The target is a NUDIX domain-containing protein from an unclassified Pseudomonas.

Target sequence: MTASNAGLRKSPSKKHRATIIFLRGGKILFVRKRHAKWNLPGGRVEEDETPVKAAYREMTEETGITLGHVFYISEYKHDDVIHRLFESTISLPKGPQPRNEIVECRWLTLQELKGSNVNSSGRPLLKRWMDDAA

Starting minibinder sequence: MRLEELTSPRELARYALEHGTPEDRAAAQEFLDEAASSPDPDRPRPDEQPVFEPDGSLHFRKRPPILR

Computed backbone of the complex, before any changes:
Amino acid sequence: MTASNAGLRKSPSKKHRATIIFLRGGKILFVRKRHAKWNLPGGRVEEDETPVKAAYREMTEETGITLGHVFYISEYKHDDVIHRLFESTISLPKGPQPRNEIVECRWLTLQELKGSNVNSSGRPLLKRWMDDAA
Amino acid sequence: MRLEELTSPRELARYALEHGTPEDRAAAQEFLDEAASSPDPDRPRPDEQPVFEPDGSLHFRKRPPILR
Repeated sequence: MTASNAGLRKSPSKKHRATIIFLRGGKILFVRKRHAKWNLPGGRVEEDETPVKAAYREMTEETGITLGHVFYISEYKHDDVIHRLFESTISLPKGPQPRNEIVECRWLTLQELKGSNVNSSGRPLLKRWMDDAA
Repeated sequence: MRLEELTSPRELARYALEHGTPEDRAAAQEFLDEAASSPDPDRPRPDEQPVFEPDGSLHFRKRPPILR
């Protein structure tokens, strides 16, 4: 049975998001949409797309950065989202530029994050990323 | 099993045992041996982790120390 729009409006209970910790000089790159909190770069993994391809695509779309190699760190479930957490320090020699829905990019130390208005998933993801928290 | 269906470092390590270079197989086996004795088998490790190149190829390599 194909319920019309009712079946299509009932999204799957879980979504996959590629989420990137991009590091340079002791700082982590954050992005922000208009009227929103700071978040790690990333986005939804699309149909017919692997999580790592989504990481490369979202980083370029949001910041213009073309990543080099990326480490896959972990899977982290938060609410109805499965984060595929990636780490990278390598890109082509160009700085981030806010693109598409991103209005600002900012480099933040862990200390500066304590005073920053960060999306609710951000701090738990950073904790999972740091090995002395395990 | 297809690479894009893999969800954990242990699954990626098992994939690398089948499809990796001799170096990647050795690193993946070491990862799996350590995981078998760990209370959190998929915990991020400072040594060997899955790494992807821009072309999508998978390897196992040591993470550089980044923040401390």

Every structure and binding effect described here is computed, not measured.

How would L6→V and I66→V change the binder's interaction with the target? Both sit in loops, where L6 has no consistent contact and I66 rests against the target's L23 and E87. They are predicted to weaken it greatly. The variant has no reliable bound pose, so its contacts cannot explain the cost of shortening these two side chains.

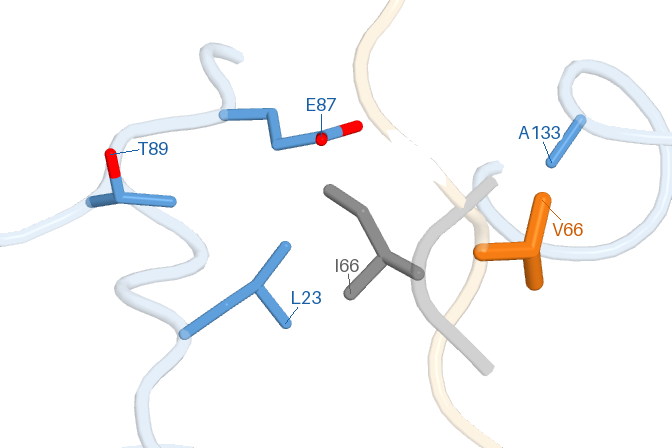
I66→V beside target L23, E87, T89 and A133, with the old side chain gray, the new one orange and target residues blue. These views use one predicted model apiece and draw its polar contacts as dashes; the text goes by what most predictions agree on, which may be fewer bonds.

What are L6→A, L12→M and I66→V likely to do to binding? L6 and I66 start as before, and L12, in the first helix, lies against target Y72. They likely enhance it, and this variant becomes the working design. A6 makes a backbone hydrogen bond to target R84, M12 stays on Y72, and V66 keeps L23 but leaves E87. Elsewhere, binder Q49 reaches target F71 and binder F52 gains a backbone hydrogen bond to target Y56. Since both variants contain V66, valine at position 6 may have been the earlier problem.

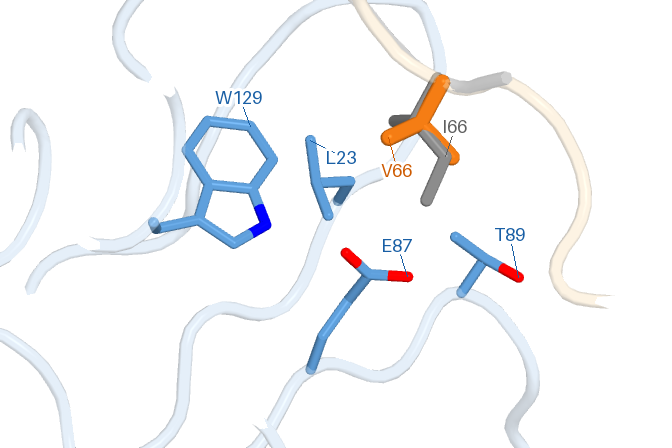
I66→V with target L23, E87, T89 and W129.

Would P54→M, R63→Q and L67→E make the binder better? Of these loop residues, P54 touches target Y56 and G68, R63 lies on target F71 with salt bridges to E87 and D132, and L67 meets target L23 and W129. Probably not; predicted binding is far worse. No dependable pose emerges. Removing a paired charge and putting a carboxylate against a greasy patch could each be costly.

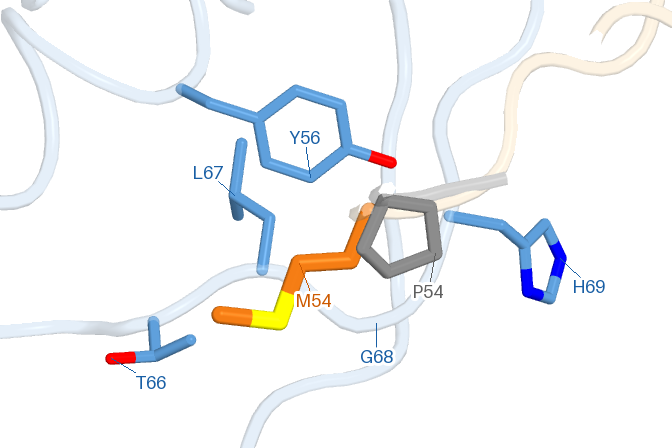
P54→M near target Y56, G68 and H69.

What effect do R63→I and V66→E have on affinity? R63 pairs with the target's E87 and D132, while V66 contacts its L23. Predicted affinity drops sharply, and the binder cannot be placed with confidence. Losing a positive charge and adding a negative one plausibly makes this loop a poor match for the acidic target residues nearby.

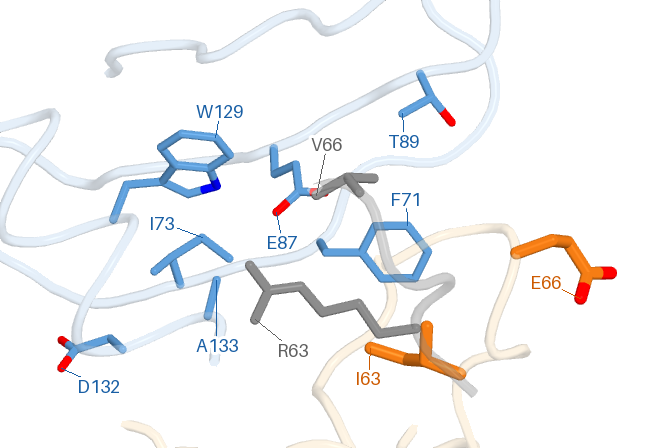
R63→I and V66→E among target F71, E87, W129 and D132.

Would E30→R and P54→I be a step backward? E30, in the second helix, has no regular target partner, and P54 sits against target Y56 and G68. No, they are a predicted step forward, and both join the working design. I54 leans on Y56 and adds a backbone hydrogen bond to it, while R30 stays out of steady contact. Replacing proline frees a backbone NH and loosens the loop, which may help, though the charge reversal at position 30 could also contribute.

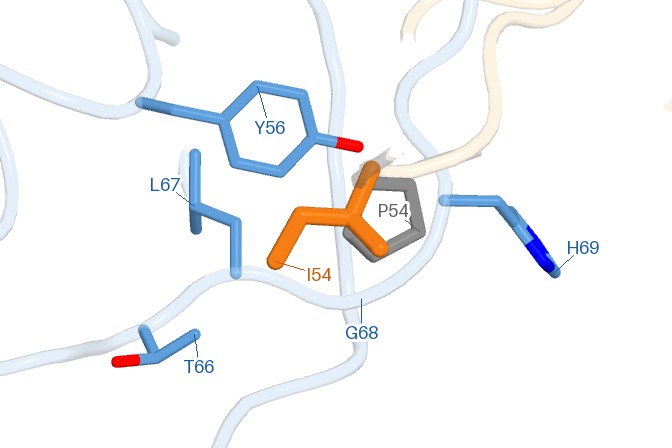
P54→I beside target Y56, G68 and H69.

How would R43→Q and P50→A change the interaction? Loop residue R43 only grazes target D131 and D132, while P50, in the first strand, shares a backbone-to-backbone hydrogen bond with target Y72. They are expected to weaken it severely, leaving no convincing pose. Alanine has the same backbone carbonyl, but proline's ring may hold it in position. The lost charge near two aspartates could matter too.

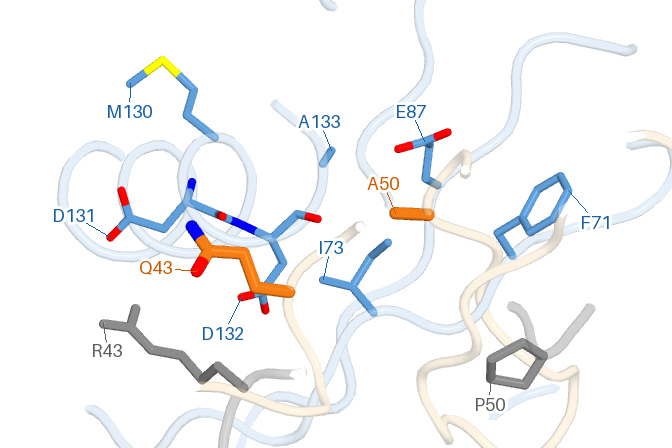
P50→A and R43→Q laid onto the earlier design's pose, near target F71, I73, D131 and D132.

What are P50→V and V51→W likely to do to binding? These strand neighbors supply the backbone bond to target Y72 and a contact with target H69 and F71, respectively. They likely diminish it greatly. The bound arrangement becomes uncertain, perhaps because tryptophan is too bulky for valine's place, or because the strand depends on proline's shape.

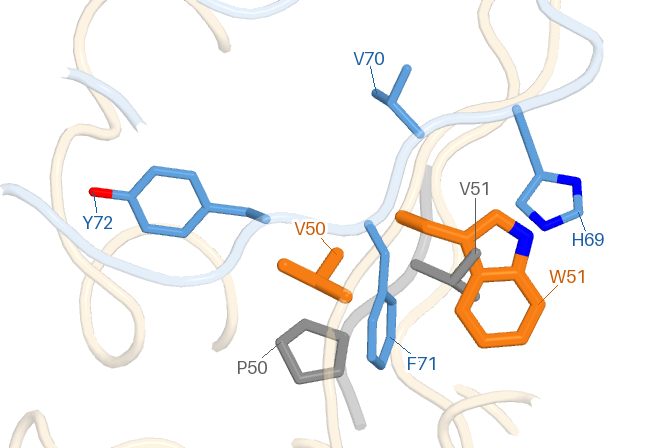
V51→W and P50→V along target H69, V70, F71 and Y72.

Would E4→L, S8→F and R63→F make the binder better? In the opening loop, E4 brushes target T50 and S8 brushes target Y72. R63 now touches target F71 and A133 and forms a salt bridge with E87. Probably not; computed binding looks far worse, with no settled pose. Phenylalanine cannot replace that salt bridge, although the other two hydrophobic additions may share the blame.

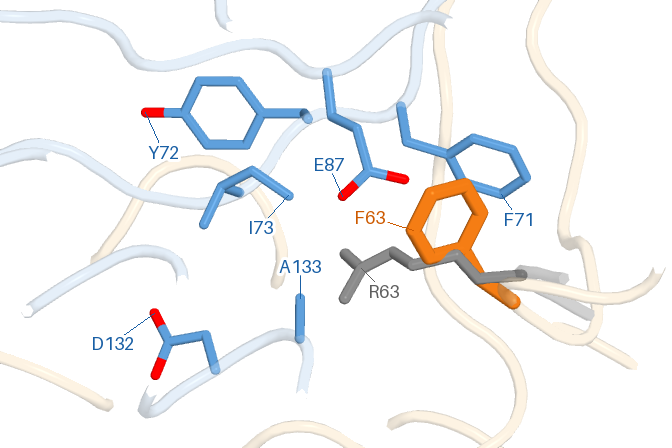
R63→F overlaid on the earlier design's pose, with target F71, E87, D132 and A133.

What happens to affinity with R43→E, R45→I and K62→I? Among these loop residues, R43 skims target D131 and D132, R45 rests on D132, and K62 just reaches target F71. Modelled affinity falls steeply, and no trustworthy complex results. The edits remove three positive charges and add a negative one, which probably suits the target's acidic C-terminal end poorly.

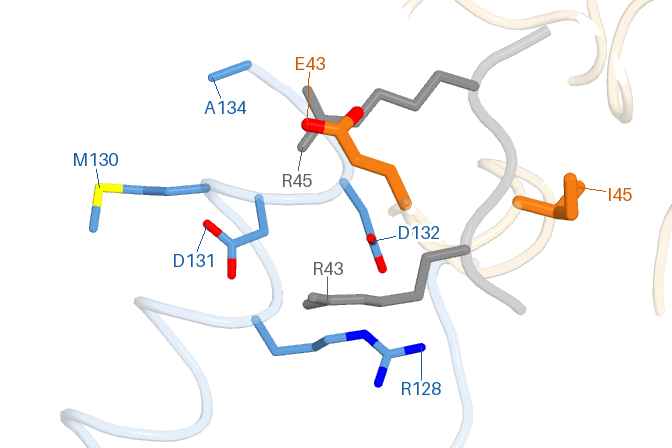
R43→E and R45→I placed on the earlier design's pose, near target R128, D131, D132 and A134.

Would P44→A and P46→A be a step backward? Neither loop proline has a lasting target contact in the working design. No, the prediction is a step forward, and both edits are kept. The alanines make no steady contact either, so direct interactions do not explain the gain. A less constrained loop might position the binder's neighboring R43 and R45 better.

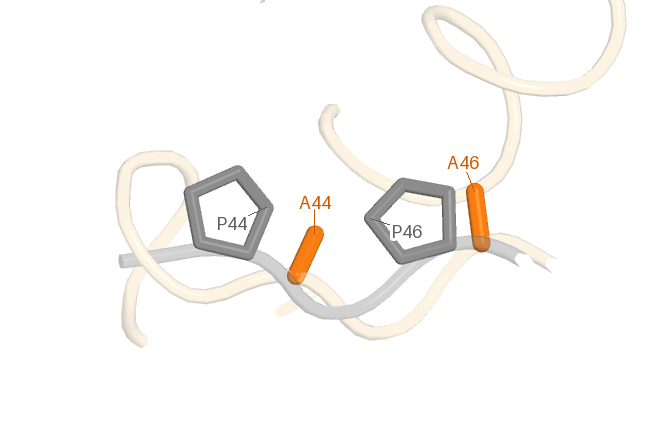
P44→A and P46→A, with no target residue close enough to draw.

How would D42→Y, R63→Y and L67→F change the interaction? In the binder's loops, D42 lightly touches target R128, R63 bridges target E87 and D132, and L67 nestles among target L23, G26, L110 and W129. They are predicted to weaken it substantially. No clear pose survives. Tyrosine lacks the charge for those salt bridges, and a rigid phenyl ring may not fit where leucine does.

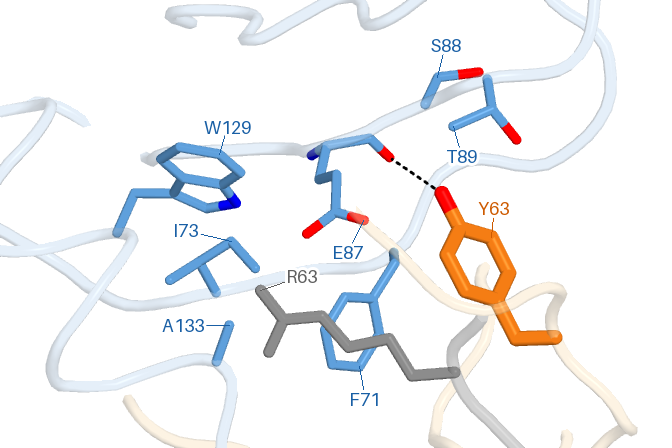
R63→Y with target F71, I73, E87 and W129.

What are F52→L and R63→H likely to do to binding? F52, in the binder's first strand, contacts target V52, Y72 and F86, with backbone hydrogen bonds to V70 and Y56. R63 holds its two salt bridges. The edits likely diminish binding by a wide margin. Binder L52 keeps only target V52 and V70, while H63 stays on target F71 and trades the salt bridges for a hydrogen bond to E87. Reduced aromatic packing and weaker charge pairing are both plausible causes.

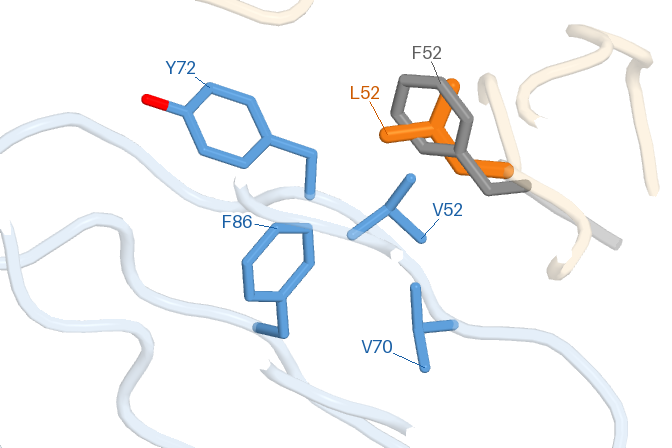
F52→L among target V52, V70, Y72 and F86.

Would R45→A, F52→L and R63→W make the binder better? R45 now hydrogen-bonds to the backbone of target D131 and touches A134, F52 meets target V52, Y72 and F86, and R63 pairs with target E87 and D132. Probably not; the predicted result is much worse. The pose is unresolved, and since each edit removes a side chain engaged with the target, none can be singled out.

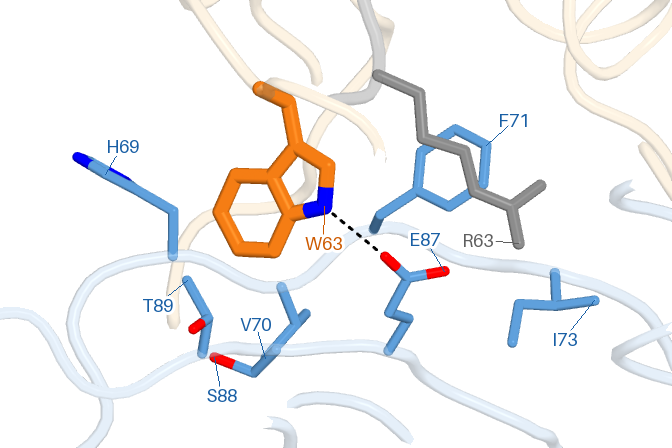
R63→W near target H69, F71, I73 and E87.

How do E53→V and I54→L affect affinity? E53, in the first strand, has glancing contact with target Y56 and H69, and I54 lies against Y56. Predicted affinity decreases. V53 gains packing against H69 and a backbone hydrogen bond to Y56, and L54 keeps isoleucine's contacts, but binder F52 loses target Y72. The local gains may come at the price of shifting that aromatic neighbor.

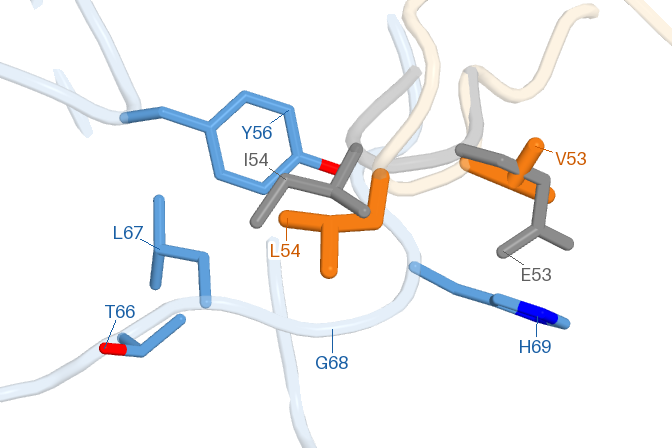
I54→L and E53→V beside target Y56, G68 and H69.

Would E4→N, F52→L and K62→Q be a step backward? E4 and K62 only skim target T50 and F71, respectively, while F52 sits among target V52, Y72 and F86. Yes, modelled binding worsens greatly. N4 settles against T50 and Q62 remains peripheral, but L52 again loses Y72 and F86. Binder P50 also loses its backbone bond to Y72. The repeated loss of both aromatic partners suggests that leucine cannot fill this site.

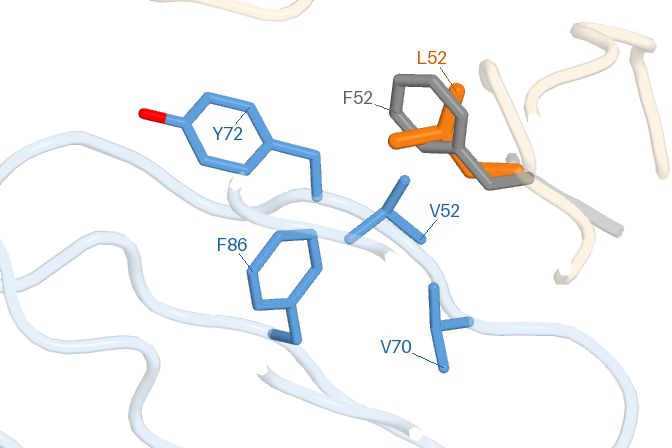
F52→L with target V52, V70, Y72 and F86.

How would P50→A, E53→M and R63→K change the interaction? P50 bonds to the backbone of target Y72, E53 grazes target Y56 and H69, and R63 bridges target E87 and D132. They are expected to weaken it drastically, with no well-defined pose. Lysine keeps the charge but lacks arginine's broad hydrogen-bonding head. That may matter, although losing the proline could account for the result by itself.

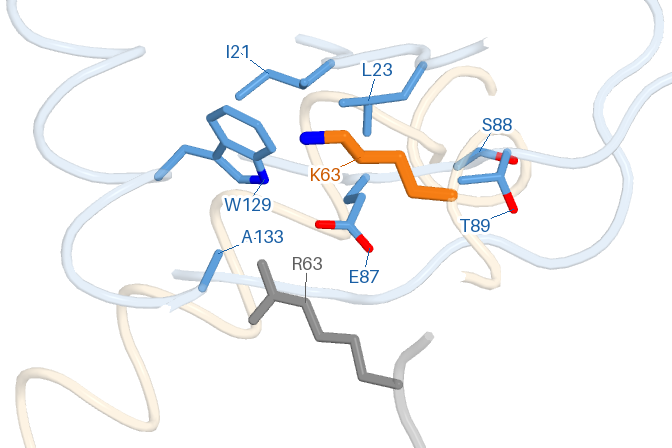
R63→K superimposed on the earlier design's pose, with target L23, E87, T89 and W129.

What are A6→Q and R45→F likely to do to binding? A6's backbone hydrogen-bonds to target R84, and R45 engages target D131 and A134. They likely diminish it a great deal. Q6 now hardly reaches R84, F45 merely brushes target D132, and binder T7 loses its packing against target E75 and R84 despite gaining a backbone bond to R84. The edits seem to loosen two separate parts of the interface.

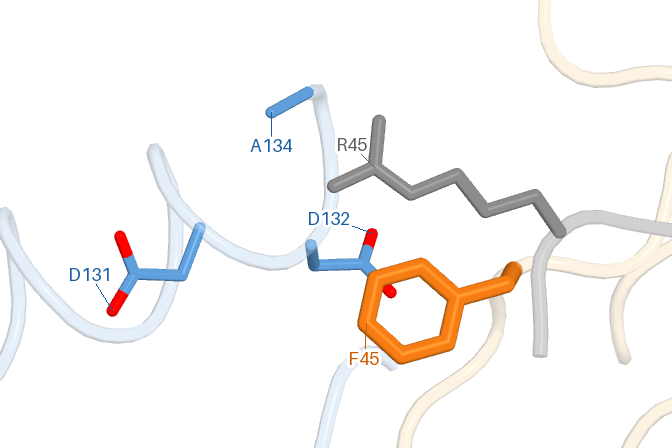
R45→F near target D131, D132 and A134.

Would T7→S, F52→M and K62→G make the binder better? Loop residue T7 touches target E75 and R84 and makes a backbone hydrogen bond to Y72. F52 occupies its hydrophobic site, and K62 skims target F71. Probably not; predicted binding looks far poorer, and no credible pose appears. Serine drops a methyl group, methionine lacks the aromatic ring and glycine adds flexibility, any of which might spoil the fit.

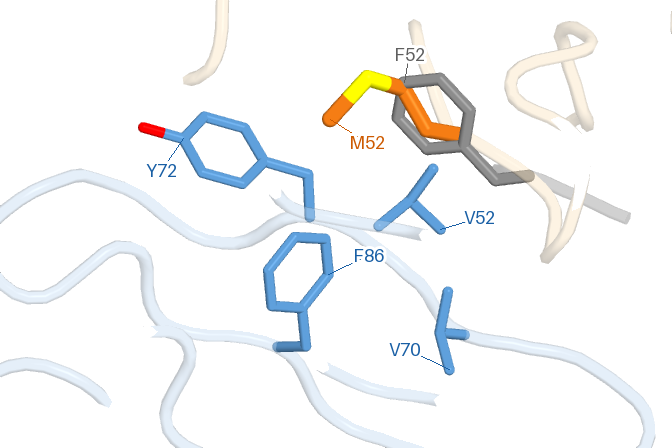
F52→M among target V52, V70, Y72 and F86.

What effect do P50→L and E53→M have on affinity? P50 pairs with the backbone of target Y72, while E53 only lightly meets target Y56 and H69. Computed affinity decreases sharply, and the binder's placement is uncertain. Alanine, valine and leucine at position 50 all appear in poorly faring variants, which suggests a role for proline's geometry, though each comes with other edits.

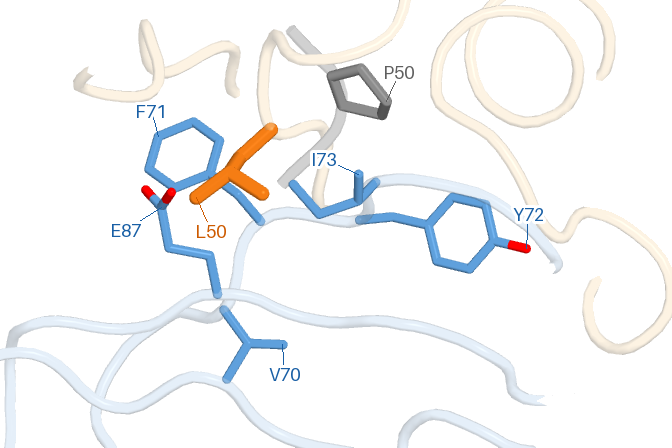
P50→L laid onto the earlier design's pose, beside target V70, F71, Y72 and I73.

The best design overall carries L6→A, L12→M, E30→R, P44→A, P46→A, P54→I and I66→V, and is predicted to bind far better than the starting minibinder.

Final sequence: MRLEEATSPREMARYALEHGTPEDRAAAQRFLDEAASSPDPDRARADEQPVFEIDGSLHFRKRPPVLR

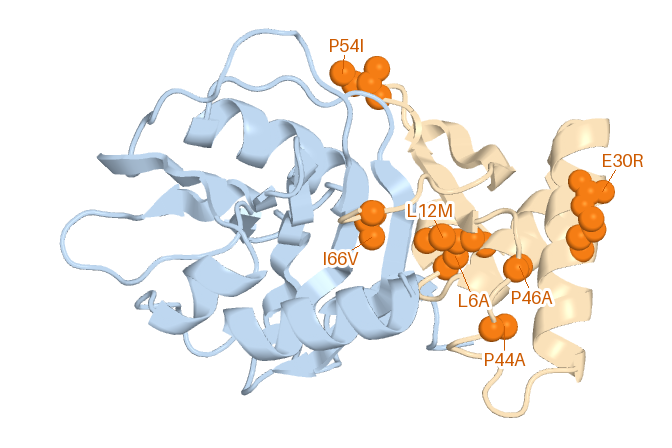
The whole final complex, with the target pale blue, the binder pale orange and side chains that differ from the start as orange spheres.

The predictions favor a binder that lays a short strand along target V70 to Y72, secured by backbone hydrogen bonds from binder P50 and F52. They prefer proline at 50, a compact valine at 51 against target H69 and F71, and phenylalanine at 52 to reach target V52, Y72 and F86. Just past the strand, isoleucine at 54 suits target Y56.

Around that core, the favored binder has a small alanine at 6 and threonine at 7 near target R84, with P9 and M12 against target Y72. Arginines at 43, 45 and 63 meet the acidic region around target E87, D131 and D132. The binder's aliphatic V66 and L67 cover target L23 and W129.

The changes to avoid, by these predictions, are replacing binder P50 or R63, swapping the F52 ring for leucine or methionine, stripping the arginines at 43 and 45, and putting glutamate at 66 or 67. Prolines need judging individually, since those at 44, 46 and 54 are all replaced in variants with better predicted binding. Because every variant combines edits, each of these single-position preferences remains an inference.